Target, a bacterial DUF7662 domain-containing protein: MTSGGRLQERRSLKYIRLAAYLAKQPSDVTRLSMSFPEFEAILGETLPENARFPSWWRNDPRKMHSRAWLTAGWETEGMVGEGERVDFVRRSDGDI

Starting antibody Fv: VH: EVKLLESGPGLVAPSESLSITCTISGFSITSYAVSWIRQPPGKGLEWLGVIYGRGRTAFNSLFKSRLSITRDNSKSQVFLEMDSLQTDDTAMYYCAKLQGLIFLDYWGQGTSVTVSS VL: EIVMTQSPKFMSTSIGDRVNITCKATQNVGFLLTWYQQKPGQSPQALIFLIEVRHTGVPARFTGSGSGTDFTLTINNVKSEDLADYFCLQTEQLPLTFGSGTKLEIK

The predicted pose of the binder on its target:
Amino acid sequence: MTSGGRLQERRSLKYIRLAAYLAKQPSDVTRLSMSFPEFEAILGETLPENARFPSWWRNDPRKMHSRAWLTAGWETEGMVGEGERVDFVRRSDGDI
Amino acid sequence: EVKLLESGPGLVAPSESLSITCTISGFSITSYAVSWIRQPPGKGLEWLGVIYGRGRTAFNSLFKSRLSITRDNSKSQVFLEMDSLQTDDTAMYYCAKLQGLIFLDYWGQGTSVTVSS
Amino acid sequence: EIVMTQSPKFMSTSIGDRVNITCKATQNVGFLLTWYQQKPGQSPQALIFLIEVRHTGVPARFTGSGSGTDFTLTINNVKSEDLADYFCLQTEQLPLTFGSGTKLEIK
């Protein structure tokens, strides 16, 4: 947890904003749809180029961005439309 | 409005069992995990276990042999059972809602349990 | 299991002071670190979750920082209503474990 941890820490911090946003959603909201601009507004920066590919949106807890929504109790249903929108479904039981 | 309310026996004799009911409104216990936590007088908090929305349970290994967590979804109630109580099991017992895997966001007021002859 | 050790165990401070409470984990807990306040006779209330995010209604004078295994709760401009016990919680792995606790008294 030394030099590499600083870079990993920065990437974790931006995804903290995503996790916090999702965690603050009202308990009765079970679905969200987010455009890339909406997602970027939450993060405070642009999405990486890899976000254009469906694989980036997999519910893989080994990836920092996926872990953020998964730990907040949400799962993606993947990209929709022409790939500029993502649907989320609440999975809030805490069992990844 | 999210509410959790614990109801328990108050006084339990040594070697007997404890049964506490957490009555919940404002969220579905099939959508959010519910944890049990206790606090001995003047001491810190001890996590006892959890029941997830899908019904799976997990327990603190220190208590696992004595604990059972069950629920009644139709009544929105979660139950804690603990066997073989001793005086050091005297504590305030809480149920709390787990928000995702992040934190316990709503707590009940707690129910006091005293284990005494 | 991940042991959470808080320091100091006890602190006496004056209104207007700045207070730092630390929490150290025996293993990396990522960003899954929460701070709780427990006022006398009450159940715990969340202050800060995800290391640094204030819970709804928490005054800005409460801030959180840290990473990995070392975390700090800072209370700026302490007020009389801040008399409480403070606990950290890690939720990175089961069993969920709380910090040993810090009792804050106001002179």

The site spans a helical face, including I16, A19, A20, M64, R67, T71 and A72, and the acidic tail around D93, G94, D95 and I96. Antibody residues are tagged VH or VL and numbered sequentially along each chain; untagged residues are the target's. All structures and outcomes here come from prediction, not measurement. Each step is compared with the baseline, the best design so far.

Step 1 is VH L98->S + VH G100->M + VH I102->H + VL E52->L. In CDR-H3, the leucine grazes S92, the glycine skims T71 to G73, and the isoleucine packs against T71 and A72; the VL glutamate brushes I16. The variant ranks lower. VL L52 packs against I16, but the pose shifts and VH H102 hardly reaches T71. Weaker CDR-H3 packing may be responsible.

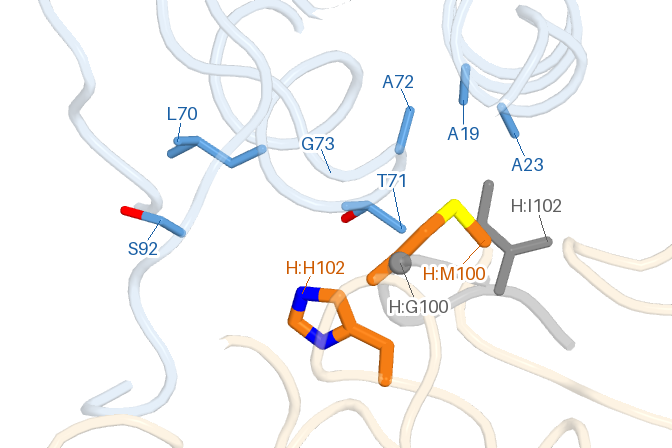
VH G100->M and VH I102->H near T71, A72 and G73, with old side chains gray, new ones orange and target residues blue. Here and below, any dashes link polar atoms that lie close in one sampled model; the description keeps to bonds found in a majority of the models.

Step 2 tries VH L101->R + VL H55->F. The leucine lies against T71, G94 and I96, with a backbone hydrogen bond to T71, while the histidine has no stable contact. Computed binding goes up, and both mutations enter the baseline. VH R101 keeps that bond and the T71 and I96 packing, and VH Q99 gains a bond to the A72 backbone. A positive charge plausibly suits the acidic tail, although the contact-free VL F55 could contribute indirectly.

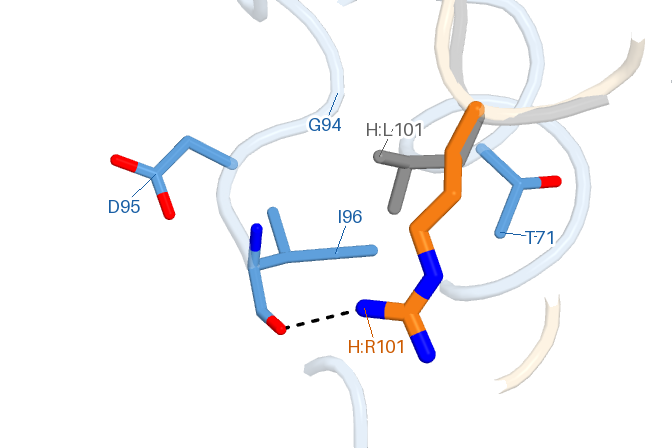
VH L101->R beside T71, G94, D95 and I96.

Step 3, VH Q99->W, replaces the CDR-H3 glutamine bonded to the A72 backbone. It ranks far lower, and no reliable pose emerges. The rigid indole may simply be too large here.

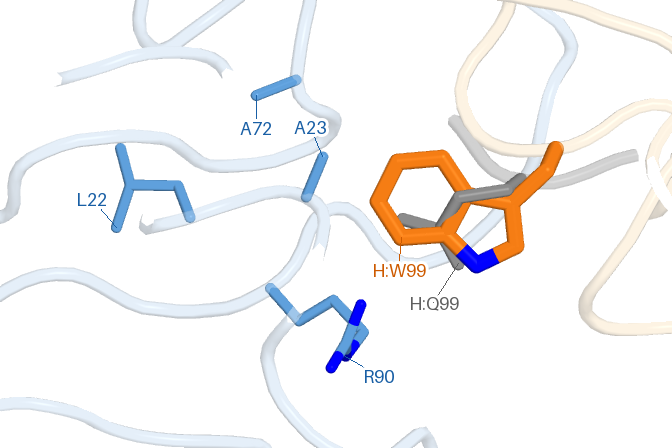
VH Q99->W with L22, A23, A72 and R90.

In step 4, VH G100->V adds a side chain where the loop skims T71 to G73, D93 and G94. This is predicted to be very damaging. The valine packs against A72, G73 and I96, but VH Y32 loses its packing on R90 and VH Y52 on D93. Glycine probably lets the loop sit close, whereas a side chain acts as a wedge.

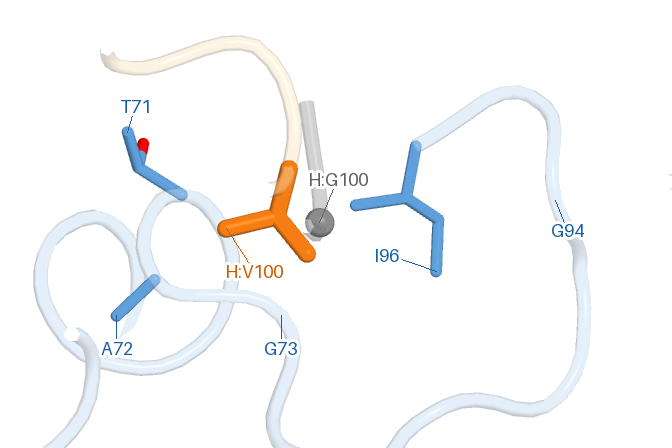
VH G100->V among A72, G73 and I96.

Step 5, VH Y52->F, removes the hydroxyl from a CDR-H2 ring resting on D93, G94 and D95. The design ranks higher and becomes the baseline. The ring keeps those contacts, VH R54 gains a salt bridge to E75, and VL F31 reaches A68, while VH Y32 largely lets go of R90. The ring seems to be what matters, with the smaller version perhaps settling more easily.

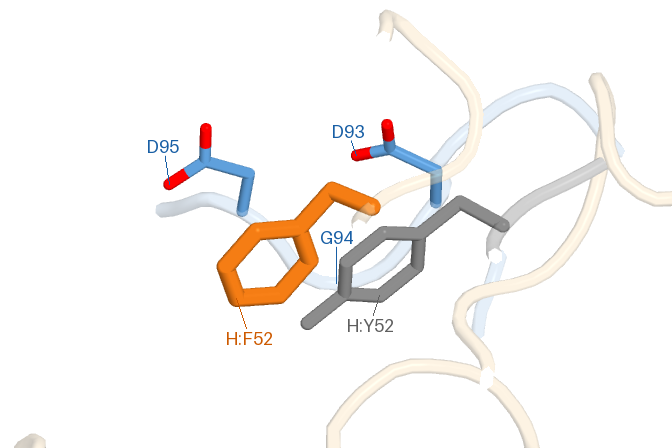
VH Y52->F against D93, G94 and D95.

Step 6 puts VL G30->F at a CDR-L1 position with no lasting target contact. Computed binding is about unchanged, so the baseline stays. The ring meets M64, a chemically sensible partner, but that alone appears to add little.

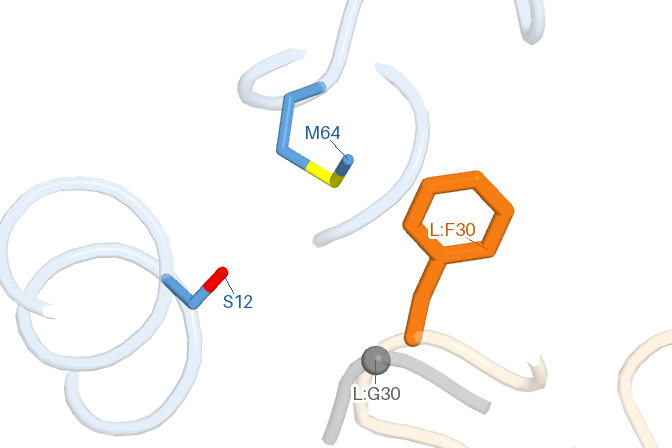
VL G30->F with S12 and M64.

Step 7, VL N28->S, alters another CDR-L1 residue that stays clear of the target. It is predicted to be tolerated, with no real gain, and is not kept. Serine makes no stable contact either, which likely explains the indifference.

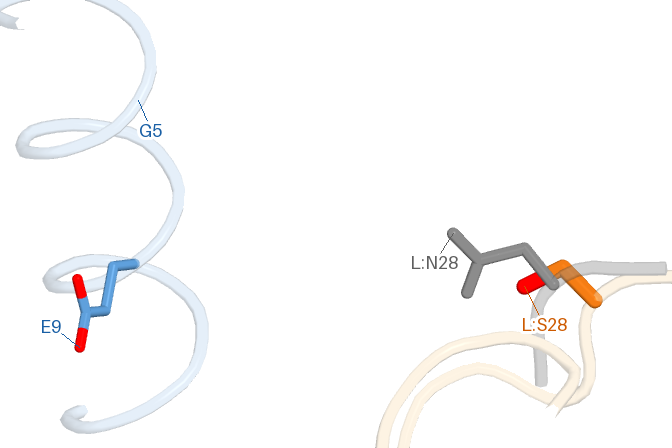
VL N28->S with G5 and E9.

Step 8 combines VH F52->Y + VH G53->S + VH R101->Q + VH I102->L. The phenylalanine covers D93 to D95, the glycine backbone bonds to D93, the arginine holds T71, G94 and I96, and the isoleucine contacts T71 and A72. Computed binding goes down. VH S53 adds hydrogen bonds and VH L102 preserves the packing, but VH Y52 rests only on G94 and VH Q101 loses the bond to G94. Restoring the hydroxyl and removing the charge may both cost something.

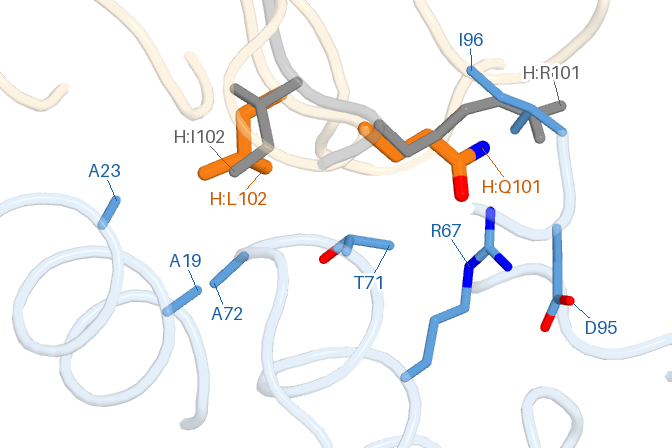
VH R101->Q and VH I102->L around T71, A72, D95 and I96.

Step 9 is VH Y32->R + VH F52->N + VH R56->K + VH R101->N. The tyrosine grazes R90, the phenylalanine covers D93 to D95, VH R56 pairs with D95, and VH R101 spans T71 and the tail. Together they are expected to hurt badly. The pose moves, VH R32 sits against the like-charged R90, VH N52 touches only G94, and VH K56 fails to keep the salt bridge. Repulsion and a looser hold on the tail are both plausible causes.

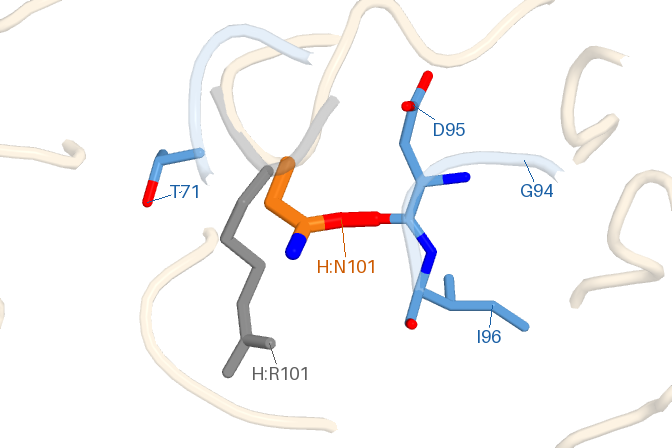
VH R101->N with T71, G94, D95 and I96.

For step 10, VH S31->N + VL G30->F changes a CDR-H1 serine that brushes S92 and D93 and the contact-free CDR-L1 glycine. The pair ranks about level and is left out. VH N31 makes a backbone bond with D93 and VL F30 packs against M64 and R67, but these contacts seem too peripheral to matter much.

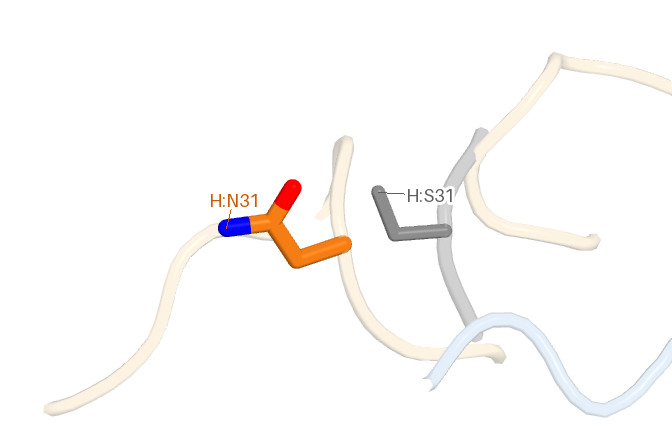
VH S31->N, with no target residue close enough to draw.

Step 11 makes VH S31->Y + VH F52->N + VH G100->Q + VH R101->Y. The serine and glycine touch the target lightly, the phenylalanine lies on D93 to D95, and the arginine bonds to the T71 and G94 backbones. Computed binding drops sharply. In a shifted pose, VH Q100 bonds to S27 and R90, while VH Y101 merely grazes I96 and the backbone bonds from CDR-H2 to D93 disappear. The new contacts apparently cannot replace the old anchors.

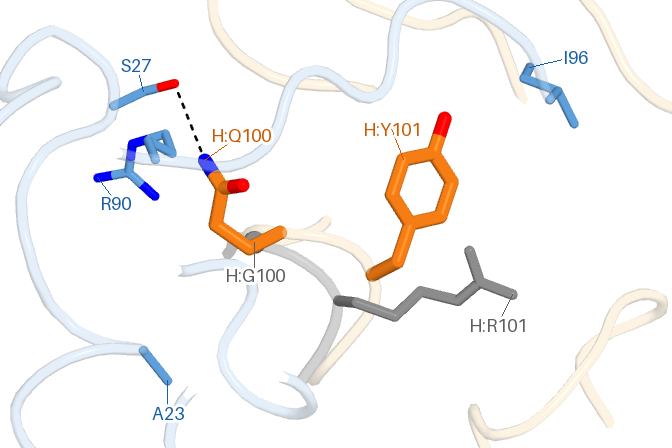
VH G100->Q and VH R101->Y with S27, R90 and I96, the old binder laid onto the new pose.

Step 12 tests VH F52->E + VH I102->F + VL L50->P + VL V53->Y. The VH residues pack against D93 to D95 and against T71 and A72, respectively; the CDR-L2 pair covers A19 and A20. The variant ranks far lower and has no trustworthy pose. Glutamate beside two aspartates is an obvious suspect, but proline could distort CDR-L2 and the rings could crowd the helices.

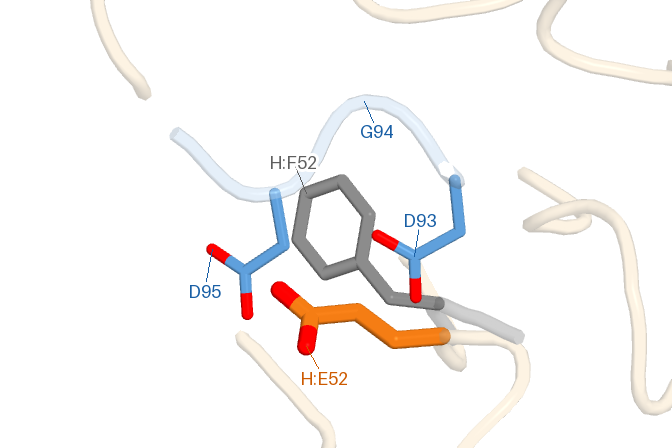
VH F52->E by D93, G94 and D95, the variant laid onto the earlier design's pose.

In step 13, VH Y32->Q + VH G100->N + VH I102->L + VL L50->I replaces residues that respectively graze R90, skim the T71 region and tail, contact T71 and A72, and cover A19 and A20. The set is predicted to be strongly damaging. VH L102 and VL I50 actually extend their packing, to A23 and I16, but VH Q99 loses its A72 bond and VH R101 its G94 packing. Given step 4, I suspect the lost glycine, though it is not isolated here.

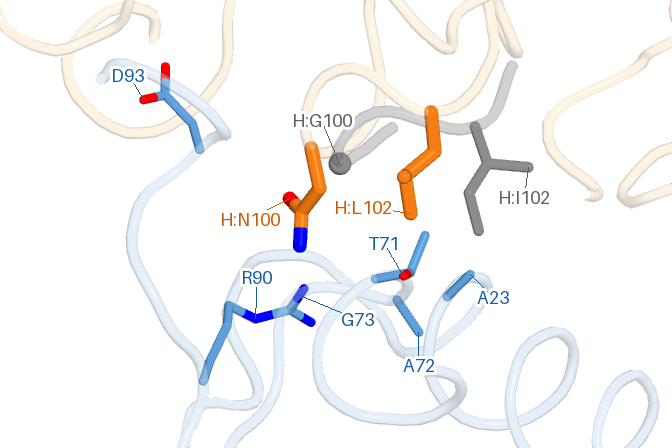
VH G100->N and VH I102->L near T71, A72 and G73, the old binder laid onto the new pose.

Step 14 is VH S31->H + VH F52->H + VH G53->H + VH R54->Y. All four touch D93, the glycine and arginine through backbone bonds, and the arginine also pairs with E75. Computed binding falls steeply. VH H52 and VH H53 find new hydrogen bonds, but VH Y54 has no stable contact and VH R56 loses its D95 salt bridge. This bulkier, less positive CDR-H2 probably fits the acidic tail poorly.

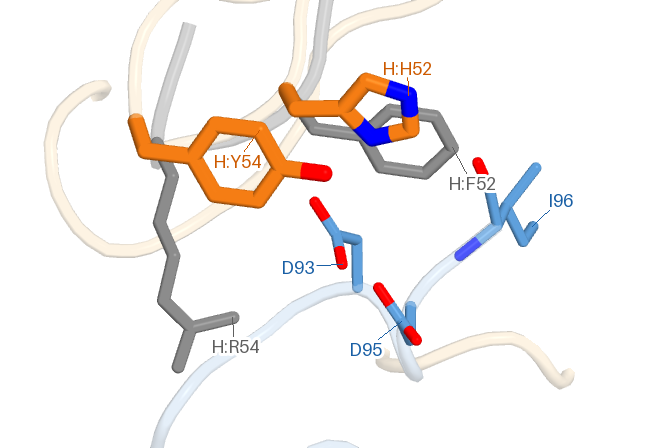
VH F52->H and VH R54->Y with D93, D95 and I96, the old binder laid onto the new pose.

Step 15 brings together VH S31->N + VH I102->L + VL G30->F + VL E52->L. The serine brushes S92 and D93, the isoleucine contacts T71 and A72, the glycine is free, and the glutamate grazes I16. This is predicted to be advantageous, and all four join the baseline. VH L102 retains T71 and A72, VL L52 packs against I16, and VL F30 and VL F31 meet M64, although VH Q99 gives up its A72 bond. Since the other two mutations were neutral in step 10, the gain likely needs one or both leucines, perhaps through better hydrophobic matching. Each also appears in a lower-ranking set, so context matters.

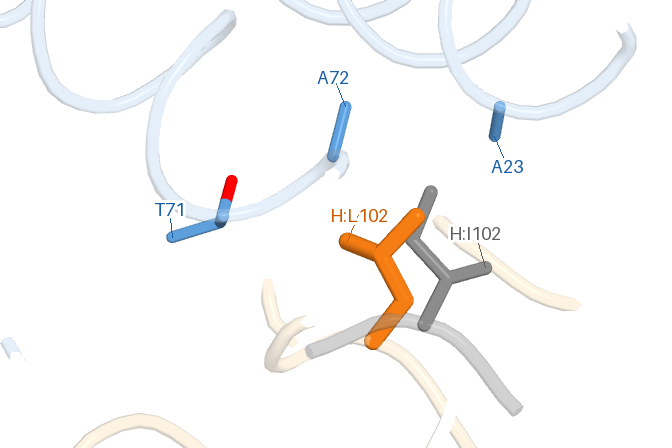
VH I102->L with A23, T71 and A72.

Step 16, VH R101->N + VH L102->Y, changes both CDR-H3 residues that pack against T71. It ranks much lower. VH Y102 contacts A23, T71 and A72, but VH N101 loses the bonds to T71 and G94 and the I96 packing. Asparagine may be too short, or the neighboring ring may push the loop away.

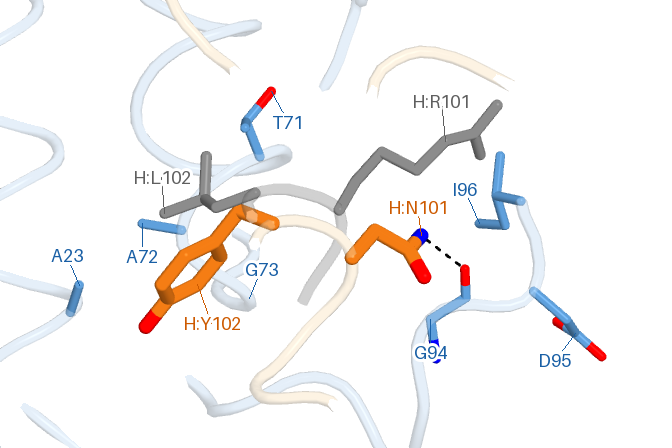
VH R101->N and VH L102->Y around T71, A72, G94 and I96.

Step 17 is VH I29->L + VH N31->D, at one CDR-H1 position without stable contact and one that grazes D93. Computed binding barely moves, and the baseline stands. VH L29 stays off the target and VH D31 bonds to D93 through its backbone, so these side chains seem to matter little.

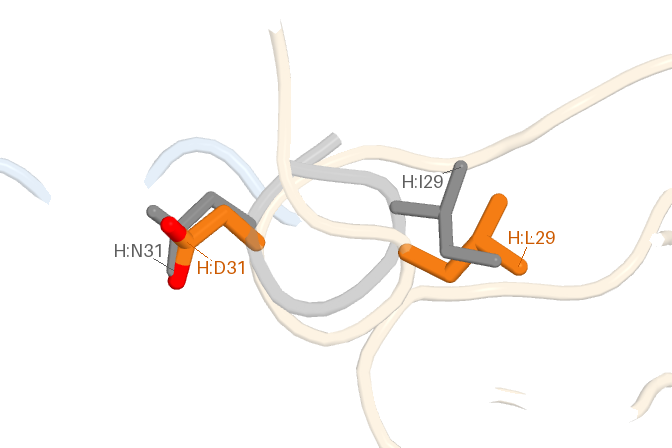
VH N31->D and VH I29->L, with no target residue near enough to draw.

The best design is the one from step 15, which ranks far above the start and has a confidently predicted interface. It carries VH S31->N + VH Y52->F + VH L101->R + VH I102->L + VL G30->F + VL E52->L + VL H55->F.

Final Fv: VH: EVKLLESGPGLVAPSESLSITCTISGFSITNYAVSWIRQPPGKGLEWLGVIFGRGRTAFNSLFKSRLSITRDNSKSQVFLEMDSLQTDDTAMYYCAKLQGRLFLDYWGQGTSVTVSS VL: EIVMTQSPKFMSTSIGDRVNITCKATQNVFFLLTWYQQKPGQSPQALIFLILVRFTGVPARFTGSGSGTDFTLTINNVKSEDLADYFCLQTEQLPLTFGSGTKLEIK

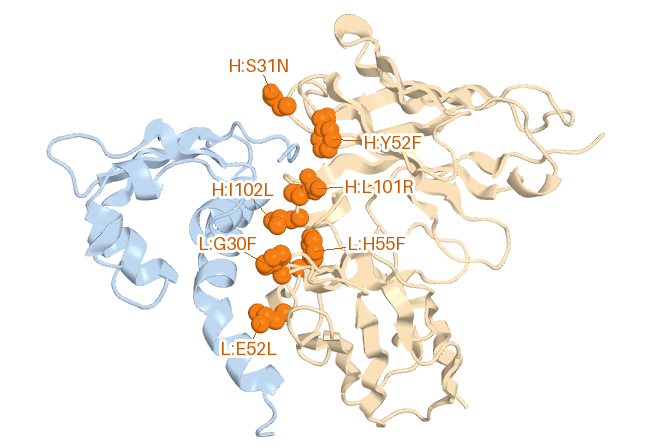
The whole final complex, target pale blue and binder pale orange, with side chains that differ from the start as orange spheres.

On the acidic tail, the predictions favor a plain aromatic ring at VH 52, backbone bonds to D93 from VH G53 and VH R54, and arginine at VH 56 to pair with D95. Around T71 and A72, they favor glycine at VH 100, arginine at VH 101 bridging to the tail, and an aliphatic residue at VH 102. The helical face appears to suit hydrophobic side chains: VL F31, L50, L52 and V53 cover I16, A19, A20 and M64, while VL E92 pairs with R67. VL 28, VL 30, VH 29 and VH 31 look permissive.

The clearest things to avoid are tryptophan at VH 99 and a side chain at VH 100, tested alone as valine. Polar replacements at VH 52, loss of the arginines, rings at VH 102 and positive charge facing R90 also look unfavorable, though that evidence comes only from combined mutations.